Mutating a minibinder against a Christiangramia Aha1-like protein

The target was an Activator of Hsp90 ATPase homologue 1/2-like C-terminal domain-containing protein from Christiangramia. Its site combined aromatic helical residues, neighboring strands and acidic loops.

Target sequence: MKKVHYEIEINCSKEEVFSIMLDKEHYREWTAEFNPTSHYEGSWEEGSKILFLGETEDGNKGGMYSLIEKLEPNKFISIKHLGMLEKGKETSFDNDLYENYYLENTSGSALLKVEIDTEDDWIEYFDNTWPKALQKLKEVCEKKC

Starting binder, 63 residues in three helices: RRRFRSPEERREYRRKLRENRRQFFKIYEKMKERHGGDDEDVLRLLRKYRKPAIVAFLDFLER

Modelled complex:
Amino acid sequence: MKKVHYEIEINCSKEEVFSIMLDKEHYREWTAEFNPTSHYEGSWEEGSKILFLGETEDGNKGGMYSLIEKLEPNKFISIKHLGMLEKGKETSFDNDLYENYYLENTSGSALLKVEIDTEDDWIEYFDNTWPKALQKLKEVCEKKC
Amino acid sequence: RRRFRSPEERREYRRKLRENRRQFFKIYEKMKERHGGDDEDVLRLLRKYRKPAIVAFLDFLER
Repeated sequence: MKKVHYEIEINCSKEEVFSIMLDKEHYREWTAEFNPTSHYEGSWEEGSKILFLGETEDGNKGGMYSLIEKLEPNKFISIKHLGMLEKGKETSFDNDLYENYYLENTSGSALLKVEIDTEDDWIEYFDNTWPKALQKLKEVCEKKC
Repeated sequence: RRRFRSPEERREYRRKLRENRRQFFKIYEKMKERHGGDDEDVLRLLRKYRKPAIVAFLDFLER
């Protein structure tokens, strides 16, 4: 298992980035780079279960079920991906996969860092896609702040 | 069925589906090489590390 890291500077406060990044409609917008139907169901509360979902043309839902393992408002989120969800069935992973977000202020802007557990086969896809998604997040944030 | 909120959303979904299909076939082929061409093991690995992004691709493979 490997960790990959991505970062972006956004000309908004970390509070504004945190709020916009996690808002349901804006979340769909910036994560559309992964899948146009990308969204979540659940709440951003420490200890809560949350679903990260995509949809087929037939309306079937699939994705991951996850735990918000740690949440420090406007600063840090640690998501523990517990397993996959397919057609209503949950299948646990053998090992946990973490997706972490770090936010800090930098001279009137915010620096967002993303840290993700993955493996070699996925690194090229992540390298091609995460920077584009983060650039979209920057654009969404800067229009609104 | 009304899964899409607009014709534009439907068109963008289909365009992104094609893009993802190309990228995910590359991952699939790499996994097959590492796992000796055992399709069930490869599908299990794809499901294990999936983001919502690969949902349509997995559905495509099973059809």

At the start, binder helix 1 lay against target W122 and Y125, helix 2 reached target E86 and L97, and the following loop and helix 3 met the strand around target G54. All structures and binding effects here were predicted by computation, not measured. Each variant was made from, and compared with, the best design so far, called the parent.

1. Q23L, P52D and A53F were predicted to destabilize the complex. In the parent, Q23 had rested on target Y125, P52 on target F52, L53 and M64, and A53 on target F34. The variant could not be placed reliably, leaving the cause unresolved.

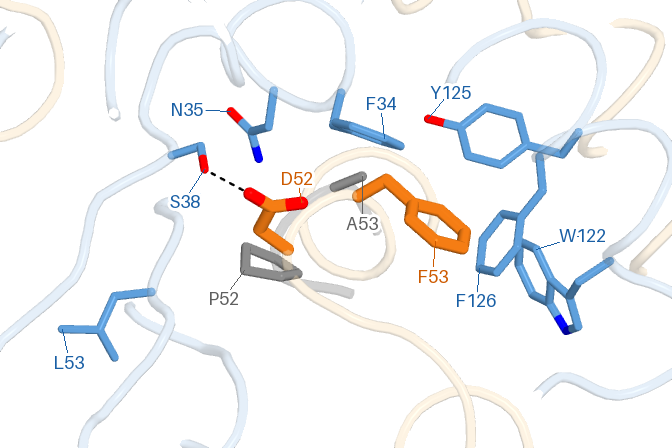
P52D and A53F near target F34, L53 and W122, with old side chains gray, new ones orange and target residues blue. The close-ups each come from a single predicted structure, whose polar contacts are dashed; some don't hold up in repeat predictions, and the text doesn't count them.

2. With K48G, K51G and D59S, predicted affinity decreased sharply, and no dependable binding geometry emerged. K51 had lain against target F126 and D59 against target T56, while K48 only grazed the site. Two glycines may have loosened helix 2 and the adjoining loop.

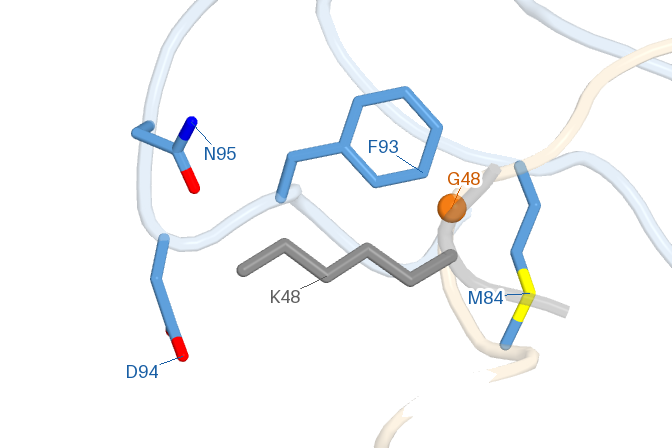
K48G near target M84, F93 and D94, with the variant laid onto the parent's pose.

3. R1K with P52D was expected to give a weaker binder. K1 lost the arginine's hydrogen bond to the backbone of target D58. The binder shifted, and D52 left the proline's hydrophobic contacts for target F126, close to the like charge of target E99. Either mutation could have contributed.

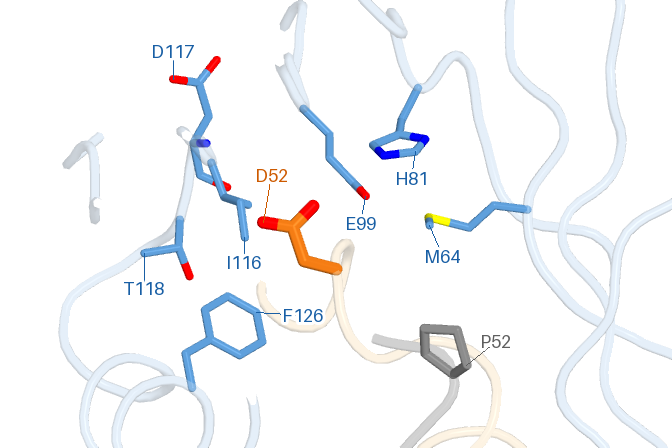
P52D near target M64, E99 and F126, with the parent laid onto the new pose.

4. K26N, M31Y and R34N were predicted to destabilize the complex greatly. K26 had lacked a steady partner, but M31 and R34 had both touched target D121, the arginine through a salt bridge. Removing that charge pair was a plausible cost, although the variant's placement was too uncertain to tell.

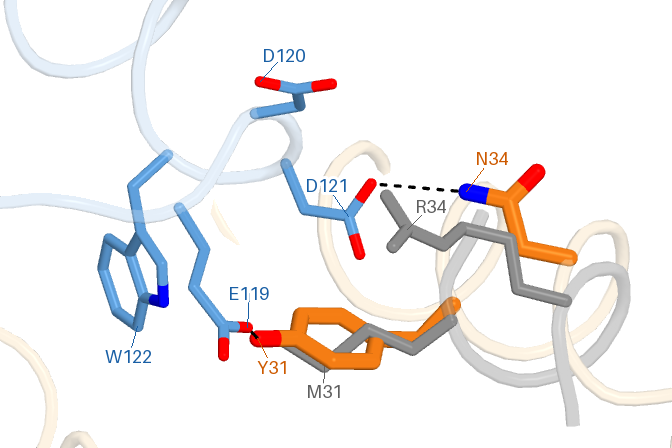
M31Y and R34N beside target E119, D121 and W122.

5. Predicted affinity decreased with K16R and F24L. L24 retained the contacts with target W122 and Y125. Position 16 gave up a salt bridge to target E33 and settled on target A32, near the positive target K136, suggesting poorer electrostatics in this arrangement.

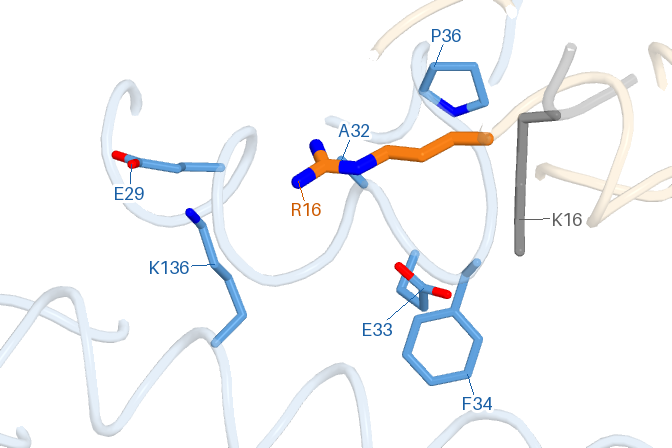
K16R among target A32, E33, P36 and K136.

6. R50A and P52D were predicted to stabilize the complex, and this variant became the parent. The binder shifted: position 50 left target M84 and E86 for target W122, and D52 met target F34 and W130, though still near target E99. Binder L46 and Y49 gained backbone hydrogen bonds to target W122 and T118, respectively. Since P52D had also appeared in two unfavorable variants, its value probably depended on context, with the small alanine perhaps letting helix 2 reseat.

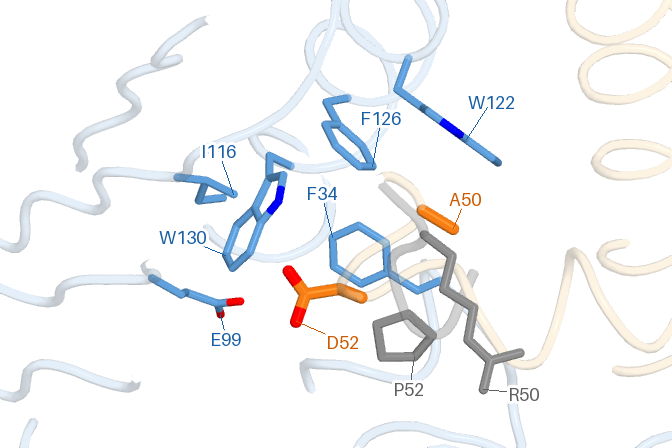
P52D and R50A near target F34, W122 and W130, with the previous parent laid onto the new pose.

7. The variant carrying M31N, D52E and V55S was expected to be a weaker binder. N31 and S55 formed hydrogen bonds to target D121 and N35, respectively, while E52 stayed near target E99 and lost target W130. The new bonds may not have repaid the cost of removing water from polar groups.

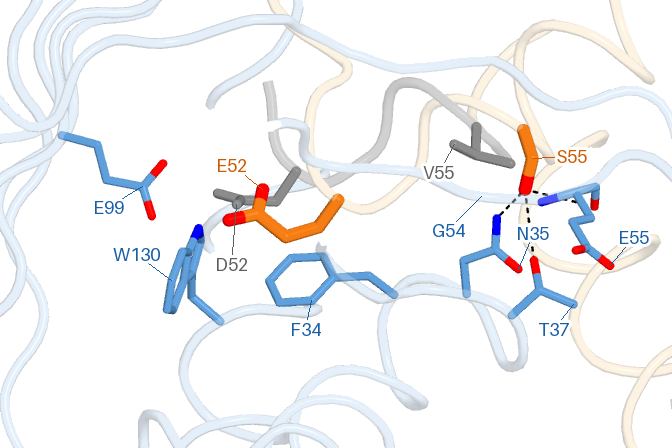
V55S and D52E near target F34, N35, E55 and E99.

8. K16G, A53V and E62M decreased predicted affinity. G16 lost the salt bridge to target E33, and M62 lost hydrogen bonds to target T56 and N60. V53 added target F126, but binder F24 came away from target W122 and Y125. The new nonpolar contacts apparently did not compensate.

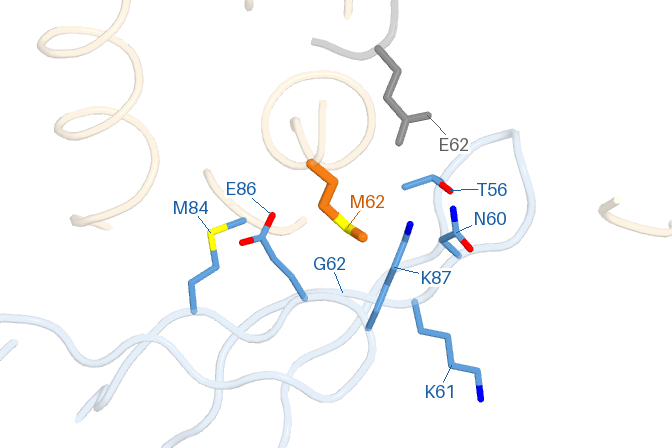
E62M near target T56, N60, K61 and E86, with the parent laid onto the new pose.

9. R1K, F24L and I27V increased predicted affinity and were carried forward. Position 1 had no lasting contact before or after. L24 kept target W122 and Y125, while V27 kept the tryptophan and exchanged target D121 for the tyrosine. Smaller aliphatic side chains may have fitted these rings better, although no mutation was isolated. Binder Y49 also gained a hydrogen bond to target E119.

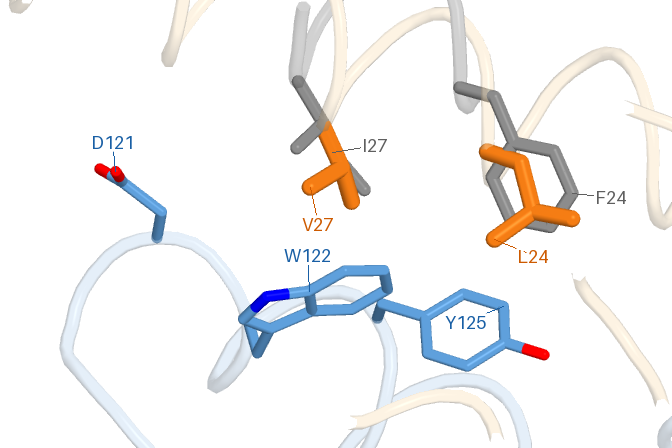
I27V and F24L against target D121, W122 and Y125.

10. N20Y, Y49L and A53S were expected to make a much weaker binder, for which no trustworthy placement was found. N20 had hydrogen-bonded to the backbone of target F34, whereas A53 made only glancing contacts. Y49 had lain among target L97, T118 and W122, with a hydrogen bond to target E119 that a leucine side chain could not supply.

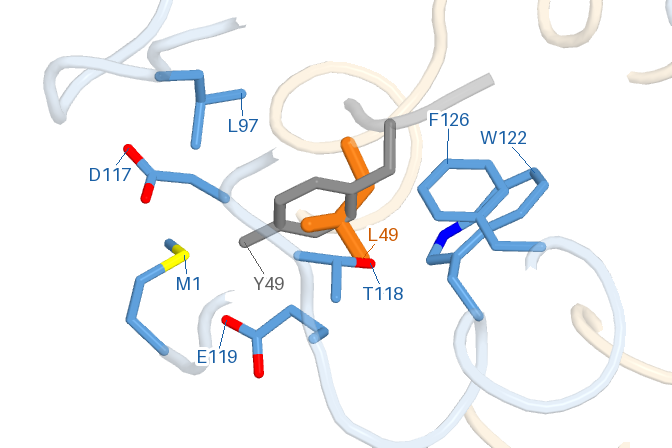
Y49L among target L97, T118, E119 and W122.

11. R2L, D52P and D59Q brought a large decrease in predicted affinity. The restored proline regained its original hydrophobic contacts but lost the hydrogen bonds that D52 by then made to target N35 and S38. L2 lost a salt bridge to target E55, and Q59 only brushed target T56. These polar losses probably added up.

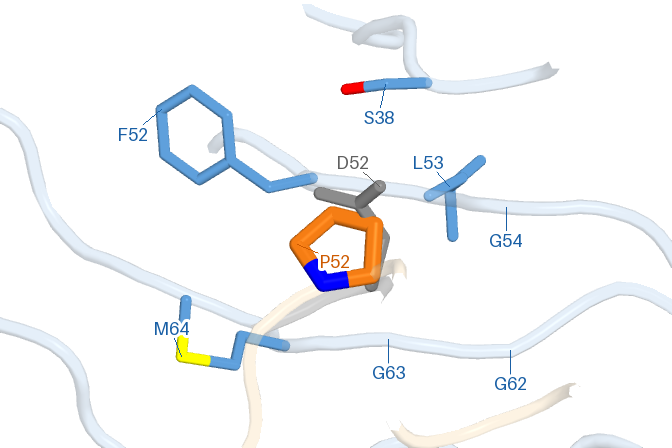
D52P near target S38, F52, L53 and M64.

12. Together, L17F, R47Q and A50M were predicted to destabilize the complex strongly. F17 added target P36 and M50 added target F34 and Y125, but Q47 lost the salt bridge to target E86. Binder Y49 and D52 also lost hydrogen bonds, so the added bulk may have displaced useful neighbors.

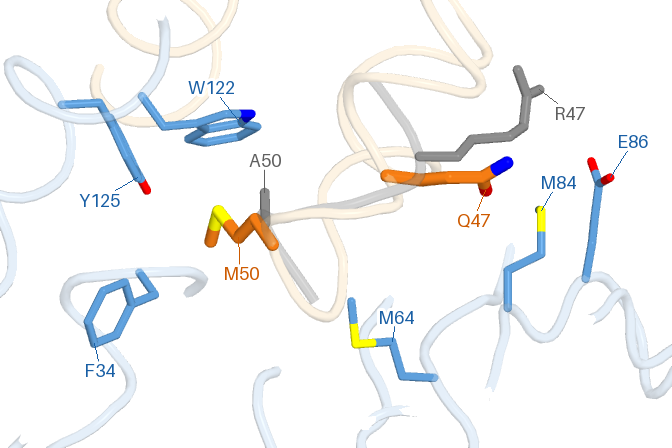
R47Q and A50M near target F34, M84, E86 and W122.

13. Predicted affinity decreased steeply with R47V and A56E. E56 gained a hydrogen bond to target N35, and V47 kept target M84 but lost target E86. This repeated loss suggested that the salt bridge mattered, though adding a carboxylate near an acidic surface could also have hurt.

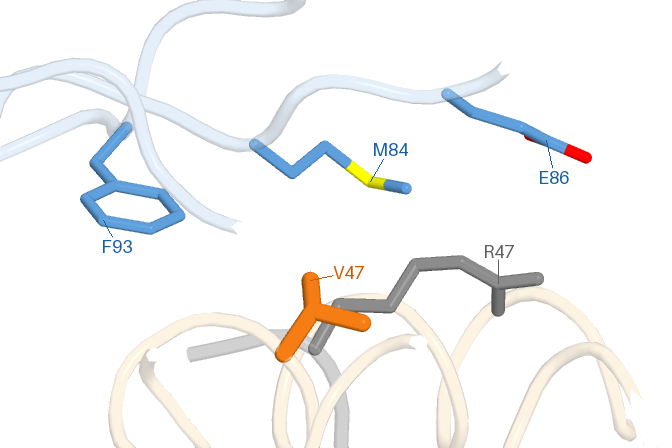
R47V beside target M84, E86 and F93.

14. F25L, V55P and D59E were expected to yield a far weaker binder. Position 25 stayed out of contact. P55 lost target G54 and E55, and proline may have distorted helix 3. E59 hydrogen-bonded to target T56 and the backbone of target E57, but approached the negative target D58.

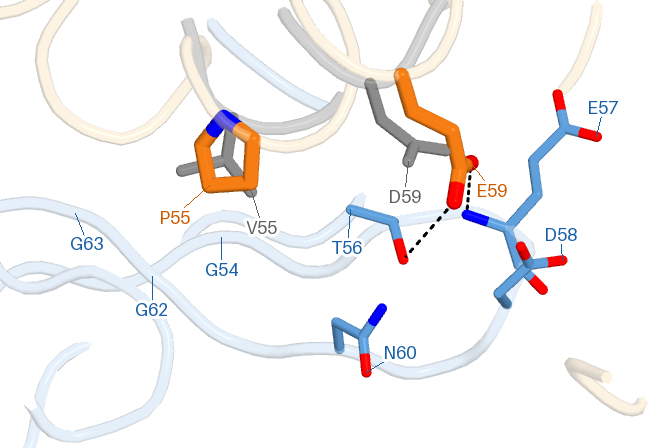
V55P and D59E near target G54, T56, D58 and G62.

15. With K16R, M31L and L45N, predicted affinity increased, giving a new parent. L45 had only skimmed target W122, whereas N45 hydrogen-bonded to it and to target E119, the likeliest source of the gain. L31 kept target D121 but lost the tryptophan. R16 preserved contacts with target A32 and P36 and, unlike in variant 5, had no salt bridge to lose.

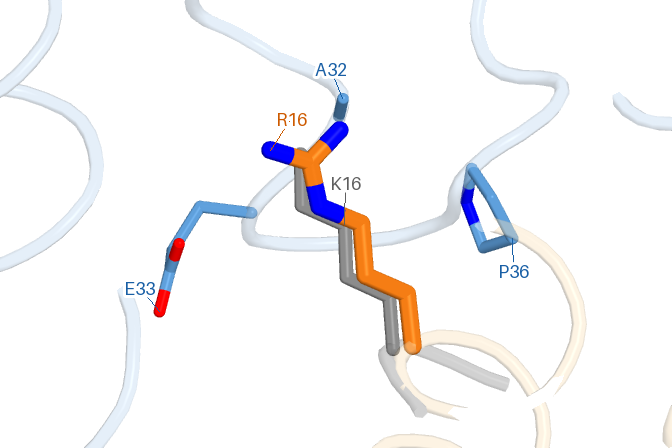
K16R beside target A32, E33 and P36.

16. K51P, V55P and D59E were predicted to destabilize the complex severely. P51 lost target F126 and the salt bridge to target E99, P55 retained little contact, and E59 again neared target D58. The outcome echoed variant 14, which shared V55P and D59E, without separating their effects.

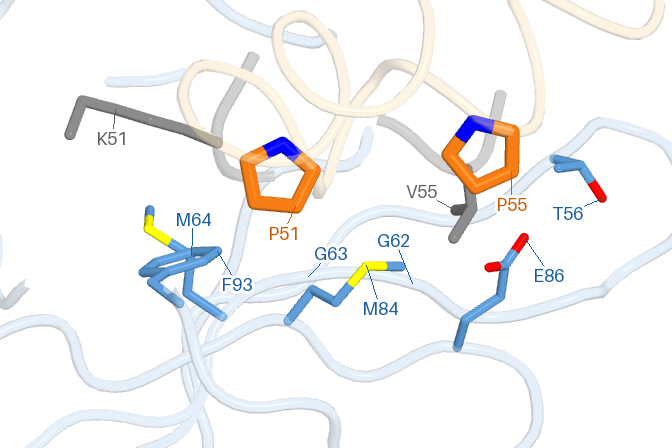
V55P and K51P near target T56, G62, G63 and M64.

17. A53I and D59A decreased predicted affinity. Position 53 moved from target N35 to target W122 and Y125, while A59 lost target T56. Binder R2 and L17 also released target E55 and E57, suggesting that the extra aromatic contact came at the expense of the acidic edge.

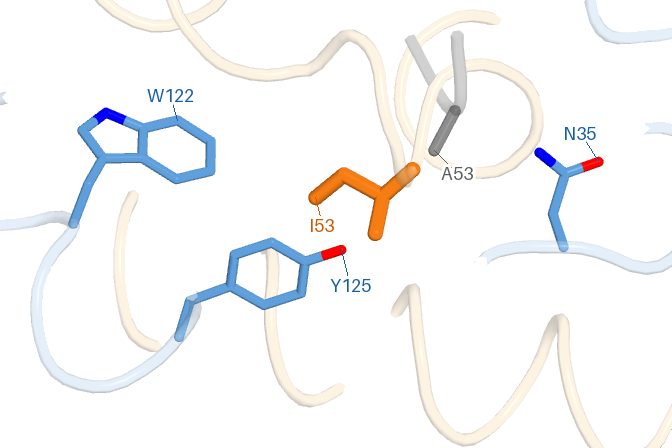
A53I near target N35, W122 and Y125.

The best design was variant 15, which carried R1K, K16R, F24L, I27V, M31L, L45N, R50A and P52D. Its interface was modelled with confidence, and it was expected to be a far stronger binder than the starting design.

Final sequence: KRRFRSPEERREYRRRLRENRRQLFKVYEKLKERHGGDDEDVLRNLRKYAKDAIVAFLDFLER

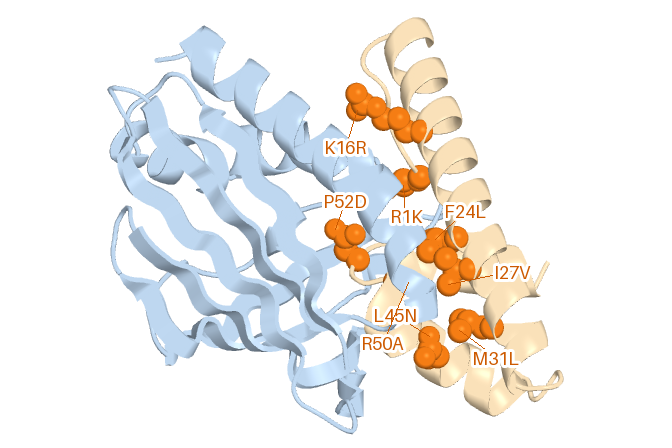
The final complex, with the target pale blue, the binder pale orange and side chains differing from the start as orange spheres.

The predictions favored compact aliphatic side chains at binder positions 24 and 27 against target W122 and Y125, and a small residue at 50 combined with aspartate at 52. Hydrogen bonds surrounded that core: binder N20 to the backbone of target F34, N45 and Y49 to target E119, and D52 to target N35 and S38. Positive side chains matched the acidic surroundings, with binder R2, R34, R47 and K51 pairing with target E55, D121, E86 and E99, respectively. In helix 3, binder V55 and D59 covered target T56.

The predictions disfavored variants that removed those salt bridges, put glycine or proline at binder position 51 or proline at 55, enlarged A50 or A53, or replaced Y49 or D59. Because every variant combined mutations, these preferences were better supported for the combinations than for any single residue.